Q: The target is the ribonuclease VapC from Acetomicrobium: MLVFVDTSAWIAVCIANDIHHNPAKEKLDRLVKEKDVLVTSNYVLDETYTRLRYDAGLEAAITFHNLVMESALNGDLLLERINEKIEEIAWNIFVSYQDQDFSYTDCTSFALCREIGIKRAFAFDKHFSVMGFILI

The starting nanobody, numbered sequentially and not by an antibody scheme, is: QVQLVETGGGLVQAGGSLRLSCATSGFTFRPAILGWYRQAPGKERELVASIFGNGATDYADSVKGRFTISRDNAKNTISLEMNSLKPDDTAVYYCNIRDTLNGDDQNWGQGTQVTVSS

A: All structures and binding changes here are computed predictions, and none has been confirmed by measurement.

Q: For binding to the target, is the nanobody mutation Asn102→Pro an upgrade or a downgrade?

A: A large predicted downgrade. Asn102, in CDR3, only grazes the target's Leu79 and Arg81, yet with proline the design has no reliable bound pose. Such light contacts hardly explain the loss. Proline restricts the backbone and lacks an amide hydrogen, so it may distort the loop. The starting design remains the running best.

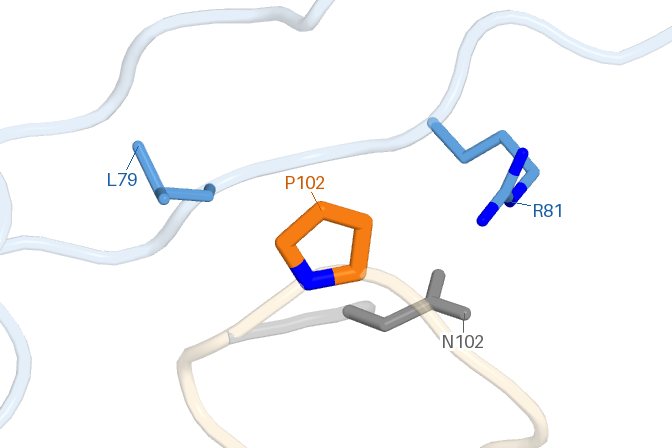
Asn102→Pro is shown with the old side chain in gray, the new one in orange, and target residues Leu79 and Arg81 in blue. Throughout, dashed lines are the polar contacts of just the one model drawn; the text follows the consensus of the predictions, so the two can differ.

Q: Does Phe52→Tyr reduce how well the binder holds onto the target?

A: No, the predicted hold becomes firmer. Either ring at this CDR2 position rests against Leu2 and Val37, hydrophobic residues in the target's strands. Tyrosine keeps that packing and adds a hydroxyl, but no new hydrogen bond appears, so the contacts leave the gain unexplained. This design becomes the running best.

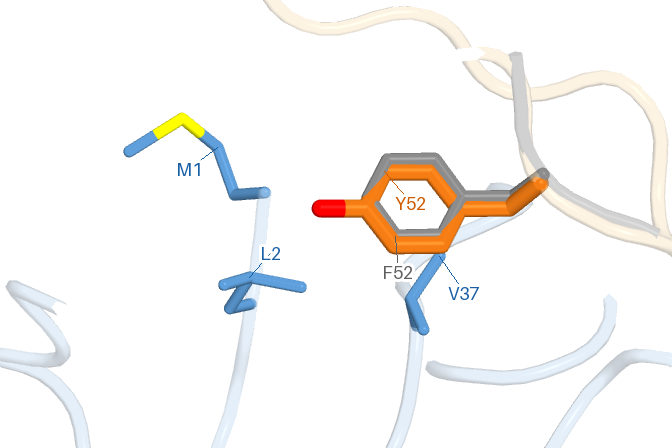
Phe52→Tyr is shown with target residues Met1, Leu2 and Val37.

Q: Up, down or flat: how does Tyr52→Thr affect binding?

A: Sharply down, in the prediction. Tyrosine lies against the target's Leu2 and Val37, whereas the threonine design cannot be placed with confidence. Threonine is probably too short to cover that hydrophobic patch as a ring does. Tyr52 stays.

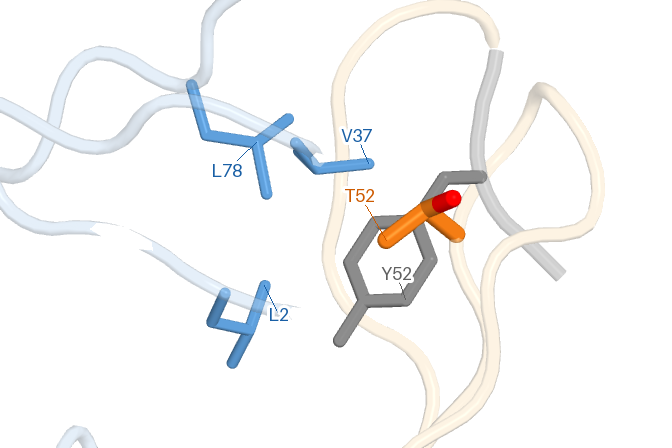
Tyr52→Thr is shown with target residues Leu2, Val37 and Leu78.

Q: Should Ile33→Lys go into the affinity-maturation round?

A: No, it is expected to undermine binding severely. Ile33, in CDR1, packs against Leu78 on a target strand, and with lysine no convincing complex emerges. A likely reason is the cost of putting a charge against a greasy side chain that cannot compensate for it. Ile33 is kept.

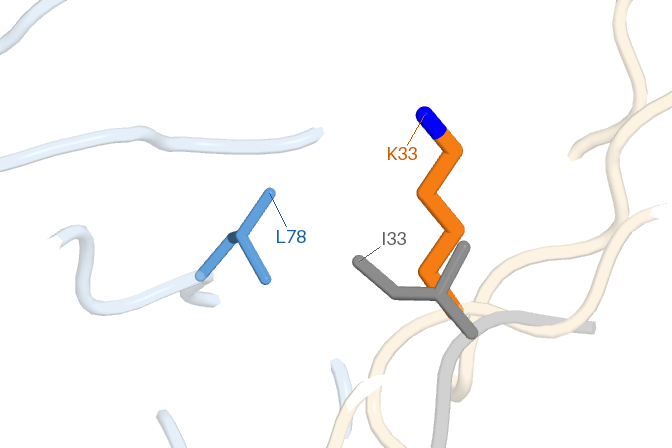
Ile33→Lys is shown with the target's Leu78.

Q: Does Ala56→Ile help, hurt or make no difference?

A: It hurts predicted binding badly. Ala56, in CDR2, just brushes the target's Lys35 and Val37, and the isoleucine design finds no dependable pose. Extra hydrophobic bulk helps only where it fits, and there may be too little room here for a branched side chain. Alanine stays.

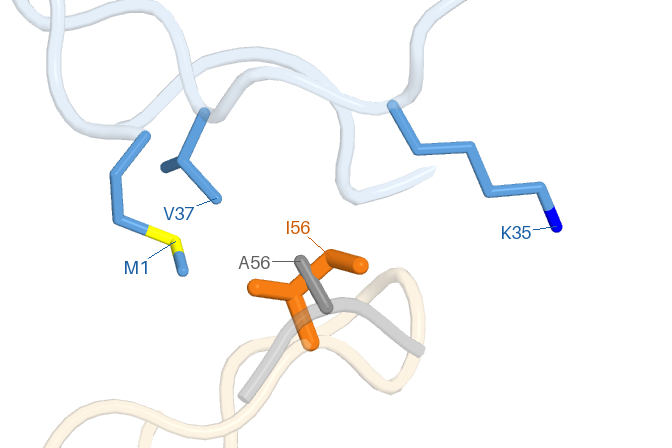
Ala56→Ile is shown with target residues Met1, Lys35 and Val37.

Q: Does Gly53→Asn strengthen binding?

A: No, modelled binding gets much weaker. Gly53, in CDR2, lightly touches the target's Asn74 and Gly75, where a helix gives way to a loop. With asparagine, the binder's placement becomes uncertain. The close approach may leave no space for a side chain, or CDR2 may need backbone angles that glycine adopts most easily. Gly53 is retained.

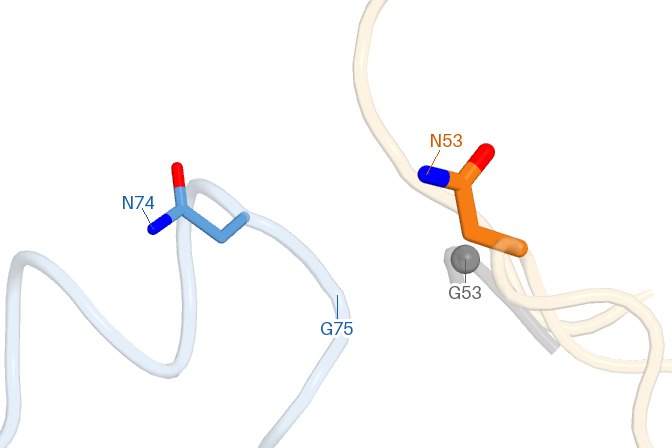
Gly53→Asn is shown with target residues Asn74 and Gly75.

Q: Is Arg98→Met an upgrade or a downgrade?

A: A steep downgrade, as computed. In the running best, Arg98 of CDR3 forms a salt bridge with the target's Glu80. Methionine is long but uncharged, and its design has no trustworthy pose, which suggests that the current arrangement relies on that charge pair. Arg98 stays.

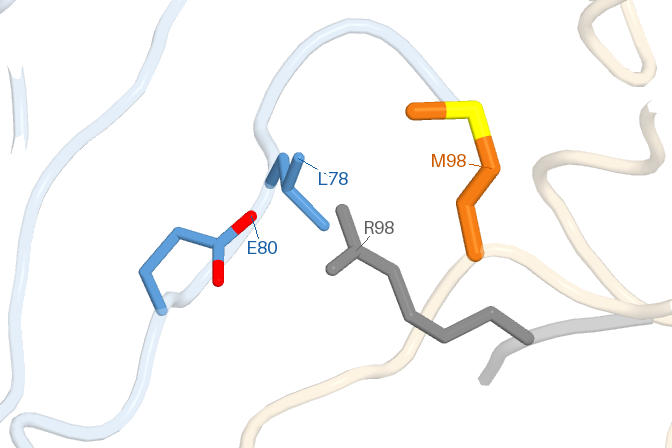
Arg98→Met is laid onto the earlier design's pose, with target residues Leu78 and Glu80.

Q: Does Asn54→Gln loosen the binder's hold?

A: Yes, the predicted hold is greatly reduced. Asn54, in CDR2, nestles against the target's Gly75 and Asp76. It hydrogen-bonds to Asp76 and to the target's backbone at Asp36, while its own backbone bonds to that of Gly75. Glutamine yields no reliable pose despite offering the same amide, so its extra length probably spoils a close fit. The mutation is dropped.

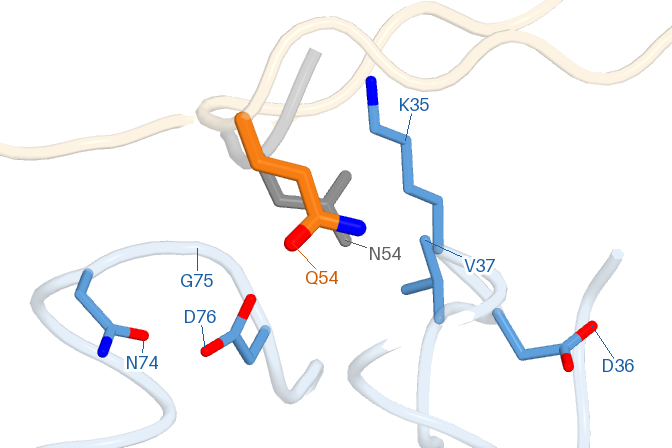
Asn54→Gln is shown with target residues including Asp36, Gly75 and Asp76.

Q: Does binding go up, go down or stay flat with Asn54→Arg?

A: Predicted binding goes far down. Asparagine's hydrogen bonds with the target's Asp36, Gly75 and Asp76 give way to an ill-defined complex. A positive charge might seem suited to those aspartates, but arginine and glutamine together suggest that these target loops need a short polar partner. Asn54 stays.

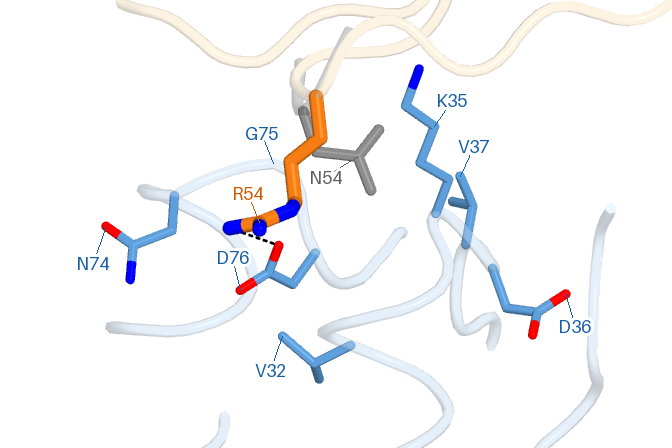
Asn54→Arg is shown with target residues including Lys35, Asp36, Gly75 and Asp76.

Q: Does Ile33→Leu belong in the affinity-maturation round?

A: No, it is predicted to weaken binding greatly. Isoleucine sits against the target's Leu78, while the leucine design settles into no clear pose. Both are hydrophobic and equal in size, but they branch at different carbons, so shape seems to matter here as well as greasiness. The running best still carries only Phe52→Tyr.

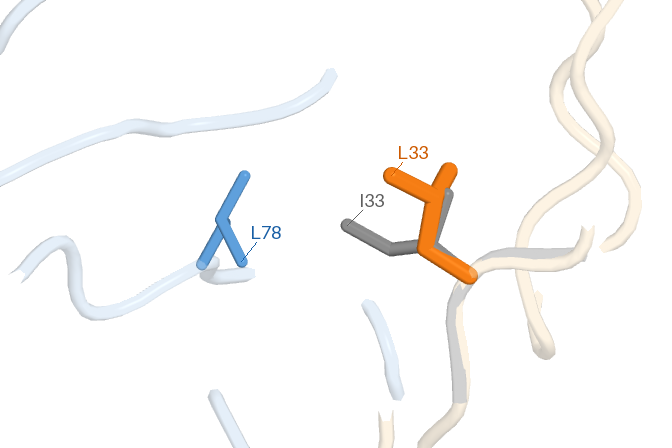
Ile33→Leu is laid onto the earlier design's pose, with the target's Leu78.

Q: How does Asp99→Lys rate: helpful, harmful or neutral?

A: Very helpful to predicted binding. Asp99, in CDR3, has no steady target contact, and lysine only skims the target's Leu78, but the pose shifts. The binder's Thr100 now packs against the target's Glu80, and its Leu101 against the target's Leu2 and Leu78. The salt bridge from the binder's Arg98 to Glu80 is lost.

The benefit therefore looks indirect. Reversing the charge may let CDR3 settle closer to the hydrophobic strands, perhaps by easing repulsion from Glu80, with the new packing outweighing the lost bridge. This design becomes the running best.

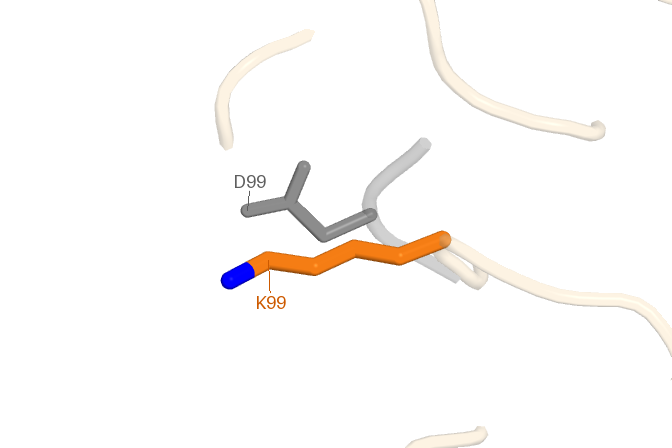
Asp99→Lys is shown with no target residue close enough to be drawn.

Q: Does Tyr52→Ile make binding stronger?

A: No, computed binding is far weaker. Tyr52 now packs against the target's Leu2, Val37 and Leu78, all of which isoleucine scarcely reaches. The pose shifts, bringing the binder's Phe29 onto the target's Met69, Ala72 and Leu73. Meanwhile the binder's Ile33 leaves Leu78, and its Asn54 loses the bond to the target's Asp36 backbone and the packing against Asp76. As with threonine, the inference is that an aromatic ring anchors this region. Tyr52 stays.

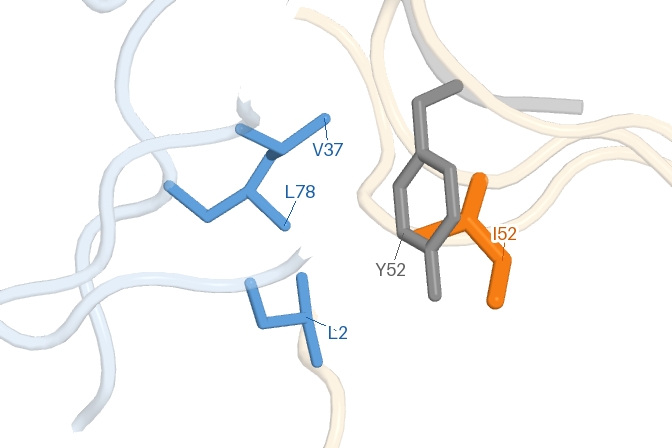
Tyr52→Ile is shown with target residues Leu2, Val37 and Leu78.

Q: Is Pro31→Arg a step up or a step down for binding?

A: A predicted step down. Pro31, in CDR1, makes glancing contact with the target's Ala72, Leu73 and Gly75, while arginine packs against Leu73 in the helix. That closer contact does not explain the decline. Proline's rigidity may help hold CDR1 in shape, and it is kept.

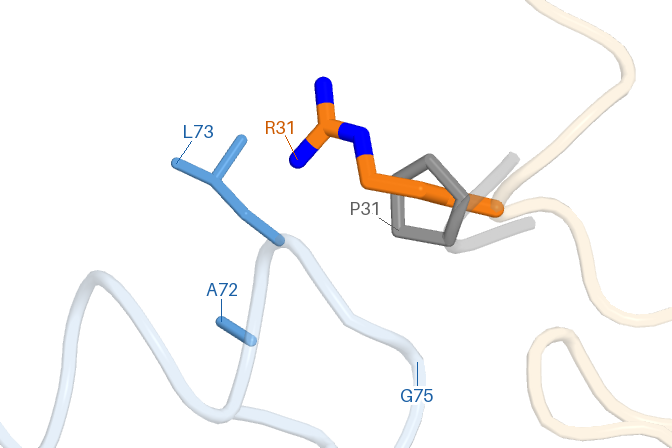
Pro31→Arg is shown with target residues Ala72, Leu73 and Gly75.

Q: Does Asn102→Gln reduce the binder's hold?

A: No, the modelled hold is about the same. In the running best, Asn102 makes a backbone hydrogen bond to the target's Glu80 and lies against its helical residues Ile86, Leu112 and Ile116. Glutamine keeps that bond and adds others to Glu80 and the target's Arg81 backbone, but packs only against Leu112. The binder's Leu101 also gains contact with the target's Val39 and Glu80. Gains and losses apparently cancel, and the running best keeps Asn102.

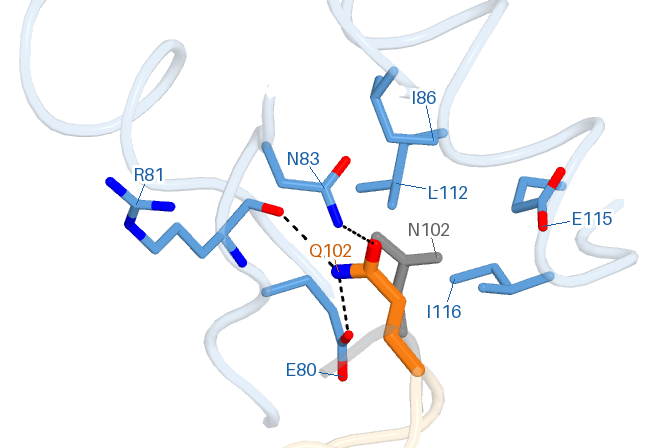
Asn102→Gln is shown with target residues including Glu80, Arg81, Ile86, Leu112 and Ile116.

Q: Up, down or flat: what does Leu101→Phe do to binding?

A: Down by a wide margin, as predicted. Leu101, in CDR3, packs against the target's Leu2, Leu78 and Ile116 and makes a backbone hydrogen bond to Glu80. Phenylalanine keeps all this and also presses on Glu80, while the binder's Ala56 gains packing with the target's Lys35. The binder's Asn102 picks up a bond to the target's Arg81 backbone but loses its packing with Ile86 and Ile116. The larger ring may displace its neighbor, though the contacts explain the drop only partly. Leu101 stays.

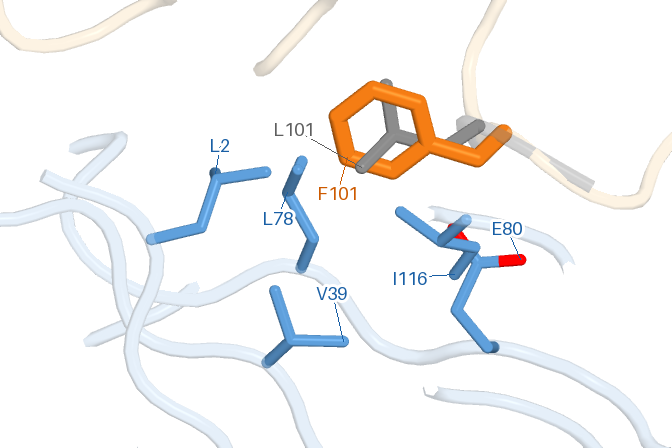
Leu101→Phe is shown with target residues Leu2, Val39, Leu78, Glu80 and Ile116.

Q: Which design is best overall?

A: The one carrying Phe52→Tyr and Asp99→Lys, which has a confidently modelled interface and is predicted to bind far better than the start. Its sequence is: QVQLVETGGGLVQAGGSLRLSCATSGFTFRPAILGWYRQAPGKERELVASIYGNGATDYADSVKGRFTISRDNAKNTISLEMNSLKPDDTAVYYCNIRKTLNGDDQNWGQGTQVTVSS

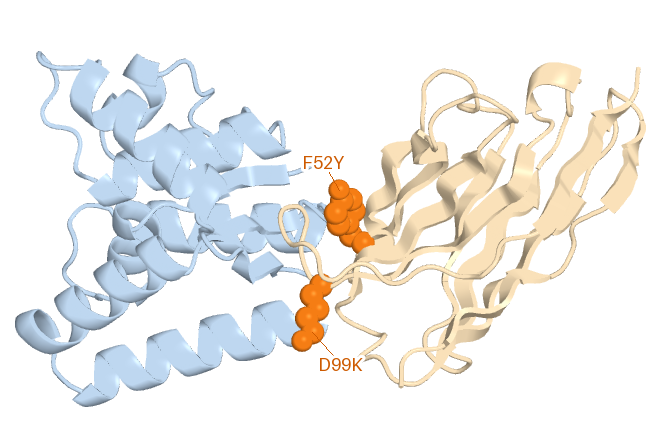
The final complex is shown with the target in pale blue, the binder in pale orange, and the changed side chains, Tyr52 and Lys99, as orange spheres.

Q: What does this target want from a binder?

A: The predictions favor closely fitted hydrophobic side chains over the target's strand residues Leu2, Val37 and Leu78. On the binder, that means an aromatic ring at 52, preferably tyrosine, with isoleucine at 33 and leucine at 101. The binder's short, polar Asn54 bonds to the target loops at Asp36 and Gly75. Its Thr100, Leu101 and Asn102 gather around the target's Glu80, with asparagine or glutamine serving about equally at 102. Lysine is favored over aspartate at 99, apparently for the pose it allows.

The predictions also favor keeping the binder's Pro31, Gly53 and Ala56, along with Arg98, although that was varied only before the pose shifted. They argue against losing the ring at 52, lysine or leucine at 33, longer side chains at 54, phenylalanine at 101 and proline at 102.